An arginine stands at the entrance to a short β-strand on the target, a secretion system C-terminal sorting domain-containing protein from Cytophagales. The starting design, a 67-residue minibinder, lays a strand of its own alongside. Every structure and binding outcome here is a model's prediction, with nothing measured in an assay.

Target: MKKSLLFSAALLMGMSAAFAQEYPVSQEIARSMKSGAAVQEKAVEYIVARNEVQSGASVSYEAGRSIVLQPGFTAQPGAVFEATIANVVSRPASPEANAVMTVAAAPNPFADQTIVEYRLPESSRVSRTLTDVRGNIIEQTSTEDVQAAGQYKVNVRGGNLPTGIYIYQIHTDKGTKSVRLMKQ

Starting binder: MTIREEYIKLLEKLLEAAEDDLSRWITVYGDENEPPYLFPYVKGLKDKELRKEAEDFMLKYFGVRLG

Predicted starting complex, target first:
Amino acid sequence: MKKSLLFSAALLMGMSAAFAQEYPVSQEIARSMKSGAAVQEKAVEYIVARNEVQSGASVSYEAGRSIVLQPGFTAQPGAVFEATIANVVSRPASPEANAVMTVAAAPNPFADQTIVEYRLPESSRVSRTLTDVRGNIIEQTSTEDVQAAGQYKVNVRGGNLPTGIYIYQIHTDKGTKSVRLMKQ
Amino acid sequence: MTIREEYIKLLEKLLEAAEDDLSRWITVYGDENEPPYLFPYVKGLKDKELRKEAEDFMLKYFGVRLG
Repeated sequence: MKKSLLFSAALLMGMSAAFAQEYPVSQEIARSMKSGAAVQEKAVEYIVARNEVQSGASVSYEAGRSIVLQPGFTAQPGAVFEATIANVVSRPASPEANAVMTVAAAPNPFADQTIVEYRLPESSRVSRTLTDVRGNIIEQTSTEDVQAAGQYKVNVRGGNLPTGIYIYQIHTDKGTKSVRLMKQ
Repeated sequence: MTIREEYIKLLEKLLEAAEDDLSRWITVYGDENEPPYLFPYVKGLKDKELRKEAEDFMLKYFGVRLG
């Protein structure tokens, strides 16, 4: 049944040769890059790194949305390290990445304001809530109309908020996602 | 002026200049007990002097070249 269609070698090899390489949606990098290394790491959306790039290494990270260099990451003097935000061309985006709502905020921490960005995988009614860590509501907004699938941005103006941790939540009939905001 | 103070002033200029394209960020943590340094990606900025200021900041303090 499936075997004959899957084993058409000439077609599969030809079509595979035409496709771009598949890259992960997100990649975590912990291994150190030693002197003499020439390394390029790519992800469709996110790279998170906690590694050392030693003197004499040449390293490039490329991601479509965000690169996070966590505590512990270093680029030693004499290393060449480049971080690039650019569209990473891959085979069709992972269904897993497209099937889930995402929420992120930047800058975070923030002094006066931050941008919360969320992605809706499908049309949904949306309620957005900003709370402190005790659950007190600072700001709440609901849409009366359905928001289409897509990317959305919200400016959170918190210059008058006390220094501390706040929770921003996106609620839909399909679930809730939150991001922790640190006010400086 | 501290690194943090320099960063905040630079970020304010970047946020004003970036218009509506704030979906892409590079984040650099220093000490895990301190706030990280978050930058909107600046490659598309029309203001080339501001872009260079951000690139120089990242290279000077973190050894990171913005591609």

That arginine is the target's Arg65. Binder residues 25 to 29 form backbone hydrogen bonds with it and with target Ile67 and Leu69, while the binder's tail pairs with target Phe81 and Ala83. Each trial mutates the baseline, the best design so far.

## Trial 1: Position 25

Q: If W25R were the only difference from the baseline, would predicted binding remain the same?

A: No, it would increase, and W25R joins the baseline. Like tryptophan, arginine in this binder strand pairs through its backbone with target Arg65 and Ile67. The pose shifts and a hydrogen bond to target Ser66 disappears, so the contacts do not explain the gain.

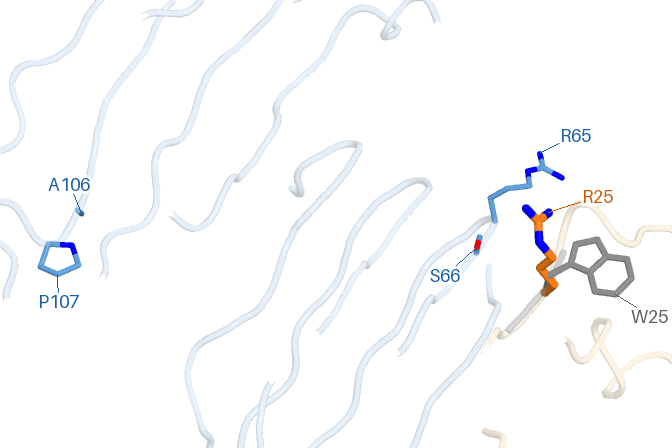
W25R beside target Arg65 and Ser66, with the old side chain gray, the new one orange and target residues blue. In every panel, a dashed line is a polar contact in that particular model; the description keeps to bonds found in a majority of the models.

## Trial 2: Positions 28, 41 and 66

Q: What is your best estimate: does V28T/Y41F/L66F strengthen, weaken or preserve binding?

A: Weakens it greatly, by this estimate. In the baseline, the binder's strand residue Val28 rests on target Leu69, loop residue Tyr41 meets target Ile85, and Leu66 grazes target Glu82 and Ala83. The variant has no reliable placement. Added polarity at 28, a lost hydroxyl at 41 or extra bulk at 66 could each be responsible.

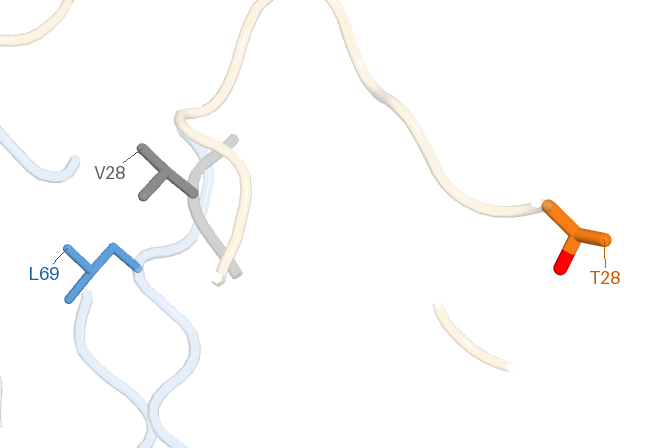
V28T near target Leu69, with the variant overlaid on the earlier pose.

## Trial 3: Position 27

Q: Does T27K give the binder better predicted affinity than the baseline has?

A: No, far poorer affinity. Binder Thr27 sits mid-strand, pairing with target Ile67 and Leu69 and lying against Val68. With lysine, the model cannot settle on a pose. Threonine's β-branched side chain favors strands, which may matter here.

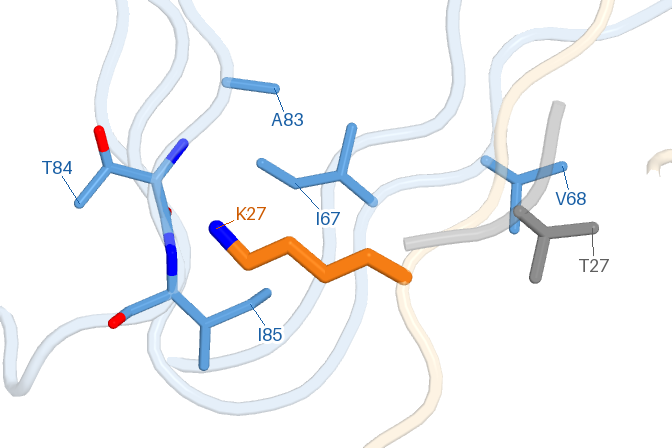
T27K near target Ile67 and Val68, overlaid on the earlier pose.

## Trial 4: Position 62

Q: Quick check on the prediction for F62I: gain, loss, or wash?

A: Loss. Phe62, in the binder's second helix, only brushes target Ala75, and isoleucine makes no lasting contact. With so little interface at stake, the ring may matter more for the binder's own packing.

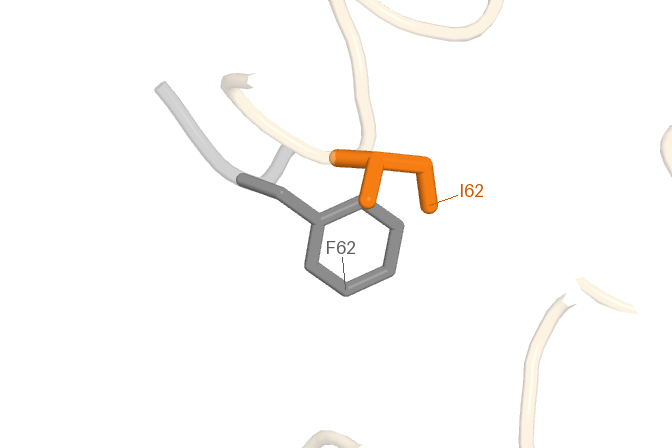
F62I, with no target residue close enough to draw.

## Trial 5: Position 62 again

Q: If F62M were the only change, would predicted binding remain the same?

A: No, it would decrease sharply. Methionine is hydrophobic but flexible, and replacing the ring that grazes target Ala75 leaves the binder without a dependable pose. Both substitutions suggest that hydrophobicity alone cannot stand in for phenylalanine's shape.

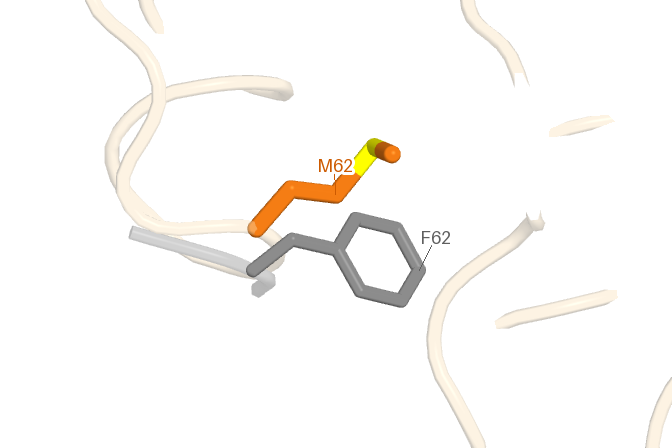
F62M overlaid on the earlier pose, with no target residue in range.

## Trial 6: Positions 23, 24 and 67

Q: By your best estimate, does S23D/R24Y/G67L strengthen, weaken or preserve binding?

A: Weakens it greatly, by this estimate. Binder position 23 loses a faint touch on target Arg65, and 24 leaves target Ile85. The terminal Leu67 keeps its backbone bond to target Ala83 and adds contact with Glu82. The pose shifts: binder Arg25 reaches target Ile85 but stops pairing with target Arg65, and binder Ile26 leaves Ala83. This fraying may explain the loss, though no single mutation can be blamed.

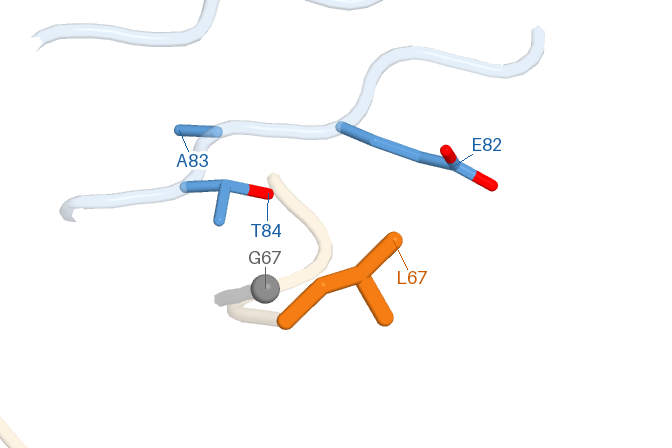
G67L near target Glu82, Ala83 and Thr84, with the old binder overlaid on the new pose.

## Trial 7: Position 30

Q: Is G30I expected to give better affinity than the baseline has?

A: No, far poorer affinity. Gly30, in the loop after the binder's first strand, lightly touches target Pro71, and the isoleucine variant finds no convincing pose. The loop may need a backbone shape that glycine adopts easily and a branched residue resists.

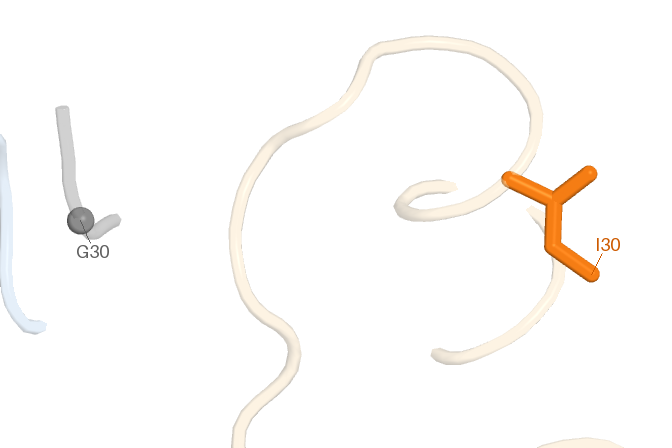
G30I overlaid on the earlier pose, with no target residue in range.

## Trial 8: Position 29

Q: Is Y29P a predicted gain, loss, or wash?

A: Wash, so the baseline keeps Tyr29. This loop residue covers target Val68, Gln70 and Pro71 and pairs with the Leu69 backbone. Proline, lacking an amide hydrogen, gives up that bond and sits against Leu69, Gln70 and Pro71. Binder Val28 and Glu32 lose their holds on Leu69 and Pro71, while binder Ile8, Glu12 and Leu15 reach target Arg134, Val133 and Ile165, respectively. The changes may cancel out.

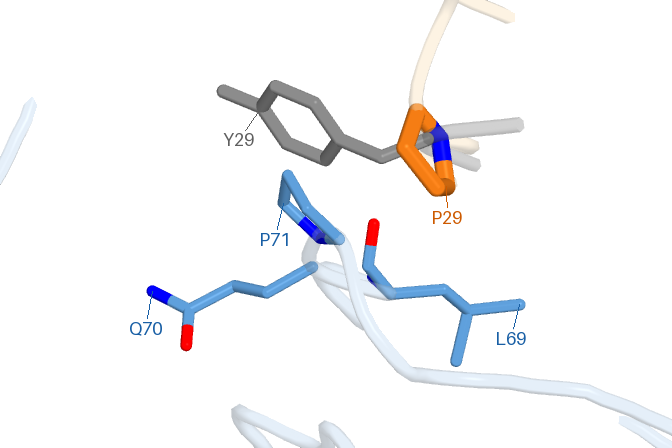
Y29P beside target Leu69, Gln70 and Pro71, with the old binder overlaid on the new pose.

## Trial 9: Position 25 again

Q: If R25I were the only difference, would predicted binding remain the same?

A: No, it would increase, and Ile25 enters the baseline. Backbone pairing with target Arg65 and Ile67 persists. Elsewhere, binder Ile8 meets target Arg134, Leu15 makes a backbone hydrogen bond to target Arg180, and Leu22 settles against target Ser178. Isoleucine favors strands more than arginine or tryptophan does, so it may steady the pairing and help seat the rest of the binder.

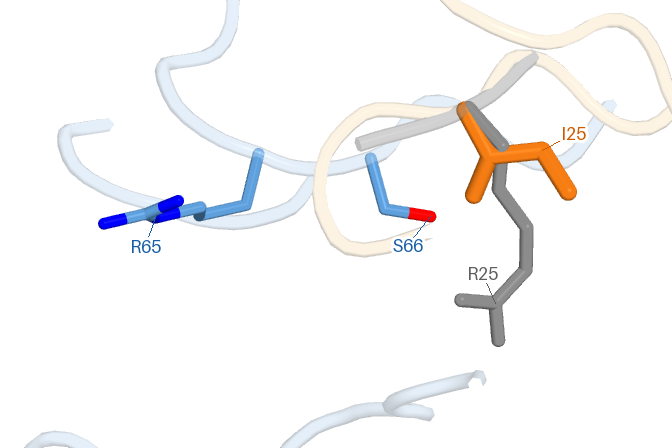
R25I beside target Arg65 and Ser66, with the old binder overlaid on the new pose.

## Trial 10: Position 27 again

Q: With Ile25 in place, do you estimate that T27K strengthens, weakens or preserves binding?

A: Weakens, by this estimate. This time the binder docks, keeping its bonds to target Ile67 and Leu69 and its contact with Val68. Lysine even adds hydrogen bonds to target Gln169 and His171, but these apparently fail to make up for losing threonine.

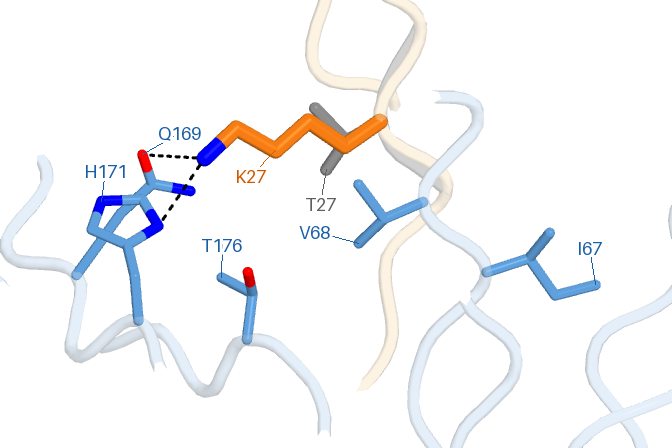
T27K among target Ile67, Val68, Gln169 and His171.

## Trial 11: Position 24

Q: Does R24K give better predicted affinity than the baseline has?

A: No, poorer affinity. Arg24, at the start of the binder's strand, lies against target Ile85 and target Arg65, despite the like charge. Lysine retains only Ile85. Arginine's flat guanidinium group can stack on another, and that contact may outweigh the repulsion.

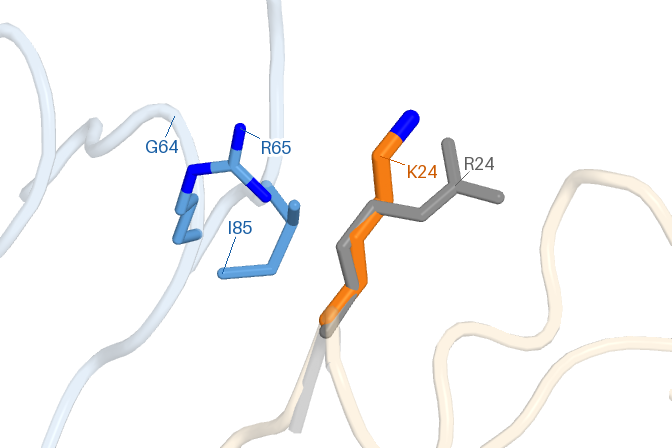
R24K near target Gly64, Arg65 and Ile85.

## Trial 12: Position 4

Q: Quick check on R4E: predicted gain, loss, or wash?

A: Loss, and a large one. Arg4, in the binder's first helix, scarcely reaches target Arg134, whereas glutamate rests against it. Binder Tyr7 also meets Arg134, Ile8 meets target Val133, and Asp20 forms a salt bridge with target Arg180. These look favorable and leave the result unexplained.

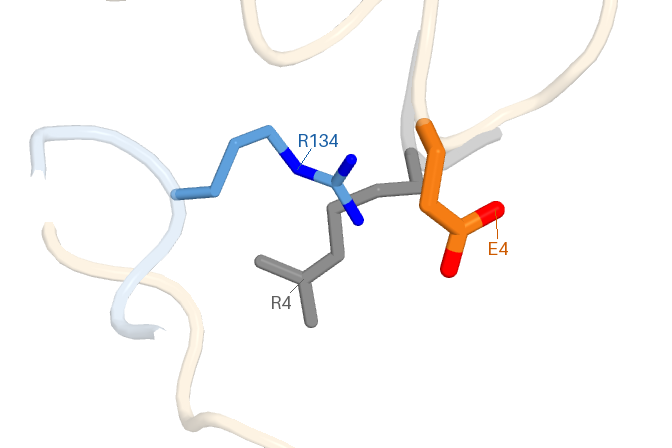
R4E beside target Arg134.

## Trial 13: Position 15

Q: If L15F were the only change, would computed binding remain the same?

A: No, it would decrease. Leu15, in the binder's first helix, presses on target Arg180 and bonds to it through the backbone, while phenylalanine keeps no steady contact. Binder Leu22 also leaves target Ser178. Binder Ile25 gains a bond to target Ser66 and Tyr41 reaches target Thr84, but the ring seems too bulky for this patch.

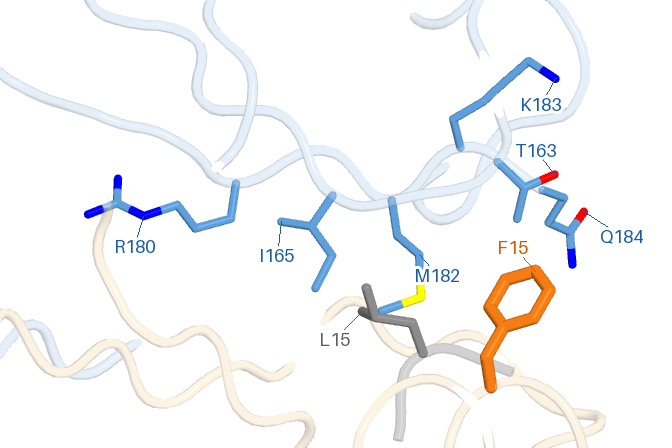
L15F near target Ile165, Arg180 and Met182.

## Trial 14: Position 22

Q: What is your best estimate for L22F: stronger, weaker or unchanged binding?

A: Weaker, by this estimate. The binder's loop residue Leu22 nestles against target Ile167, Ser178 and Arg180. Phenylalanine holds none of them, the pose moves, and binder Leu15 loses its bond to Arg180. A rigid ring probably fits this spot less well than leucine.

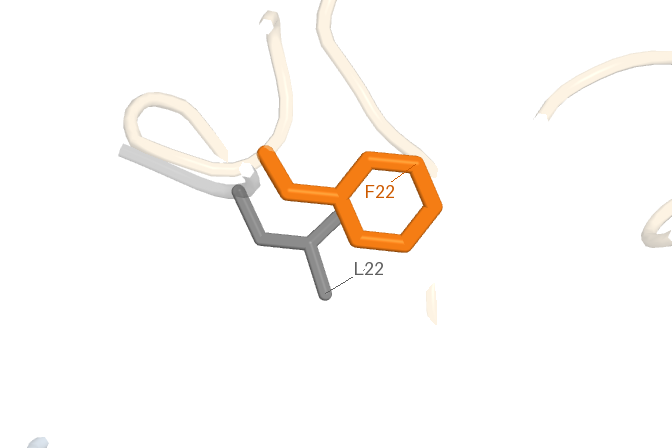
L22F with the old binder overlaid on the new pose and no target residue in range.

## Trial 15: Position 19

Q: Does E19D give better modelled affinity than the baseline has?

A: No, about equal affinity, so Glu19 stays. This binder loop residue has no regular partner, and the shorter aspartate just skims target Arg180. Binder Glu12, Leu15 and Ala18 gain contacts with target Val133, Ile167 and Arg180, respectively, without evident benefit. Either acid seems acceptable at this fringe position.

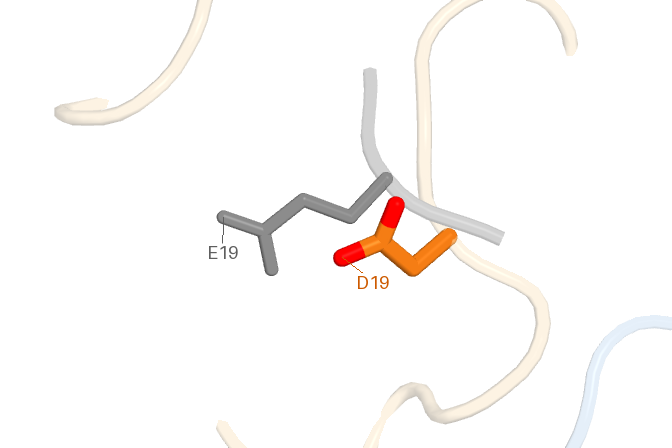
E19D, with no target residue close enough to draw.

## Trial 16: Position 27 revisited

Q: Does the prediction make T27S a gain, loss, or wash?

A: Loss. Serine preserves the pairing with target Ile67 and Leu69 and the contact with Val68, while binder Glu12 gains target Val133 and Ile25 bonds to target Ser66. The contacts do not account for the drop. Serine, like lysine, lacks β-branching, which suggests that threonine helps hold the strand's shape.

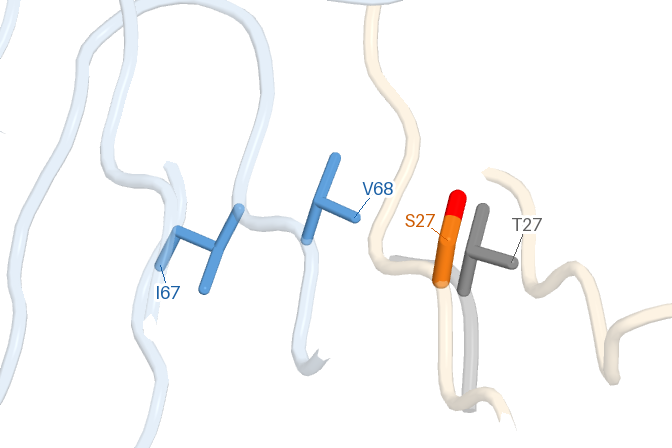
T27S beside target Ile67 and Val68.

## Trial 17: Position 22 again

Q: If L22Y were the only difference, would predicted binding remain the same?

A: No, it would decrease greatly. Tyrosine still touches target Arg180 but gives up leucine's hold on Ile167 and Ser178. As with phenylalanine, an aromatic ring appears ill suited to this spot.

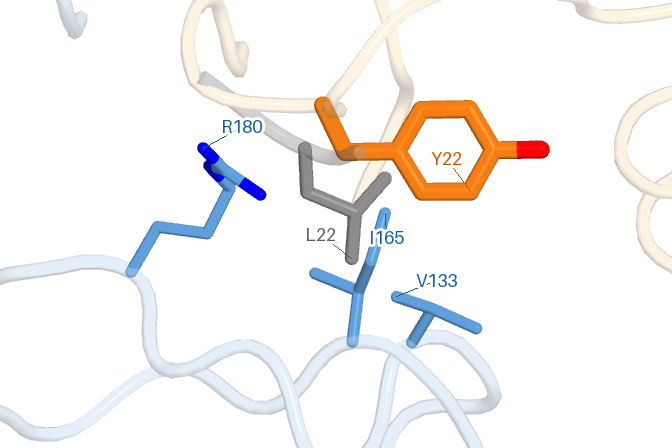
L22Y near target Val133, Ile165 and Arg180, with the old binder overlaid on the new pose.

## Trial 18: Positions 28, 63 and 66

Q: By your best estimate, does V28I/G63N/L66I strengthen, weaken or preserve binding?

A: Strengthens, by this estimate, and all three mutations are kept. Binder Ile28 rests on target Leu69 as valine does, and Ile66, like leucine, grazes target Glu82 and Ala83. Where the binder's loop residue Gly63 only brushes target Ala75 and Phe81, asparagine lies against Ala75 and hydrogen-bonds to the backbone of target Ala75, Gln76 and Ala79. Its amide is a plausible contributor, but no trial tests it alone.

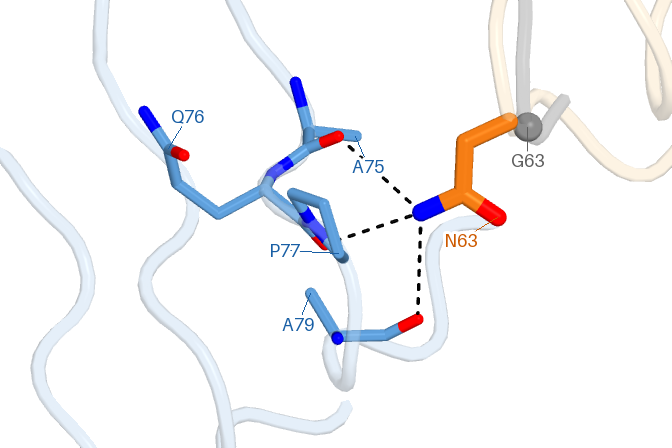
G63N beside target Ala75, Gln76, Pro77 and Ala79.

## What the target asks of a binder

The best design overall carries W25I/V28I/G63N/L66I. Its predicted binding is far better than the starting design's, and its interface is modelled with confidence.

Final binder: MTIREEYIKLLEKLLEAAEDDLSRIITIYGDENEPPYLFPYVKGLKDKELRKEAEDFMLKYFNVRIG

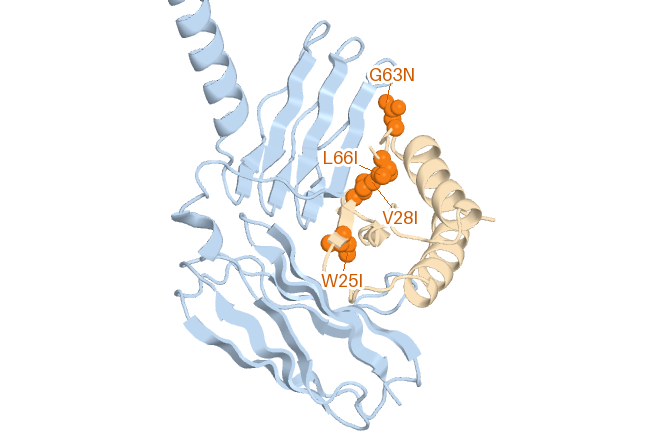
The final complex, with the target pale blue, the binder pale orange and side chains that differ from the start as orange spheres.

The predictions favor a binder strand paired with target Arg65, Ile67 and Leu69, built from β-branched residues: isoleucine at 25, threonine at 27, and isoleucine or valine at 28. Arginine is preferred to lysine at 24, against target Arg65 and Ile85. Position 29 covers target Gln70 and Pro71 with either tyrosine or proline.

At the binder's tail, the backbones of Arg65 and Gly67 pair with the target's Phe81 to Ala83 stretch, and binder Val64 rests on Phe81. Asn63 supplies an amide to the neighboring target loop, although its benefit is seen only in combination. On the patch around target Ile165, Ile167, Ser178 and Arg180, the predictions favor leucines at binder positions 15 and 22.

They disfavor aromatic rings at those two positions, lysine or serine at 27, isoleucine in place of Gly30, isoleucine or methionine in place of Phe62, and glutamate in place of Arg4. Those last three binder residues hardly touch the target, so a residue with little contact is not necessarily free to change.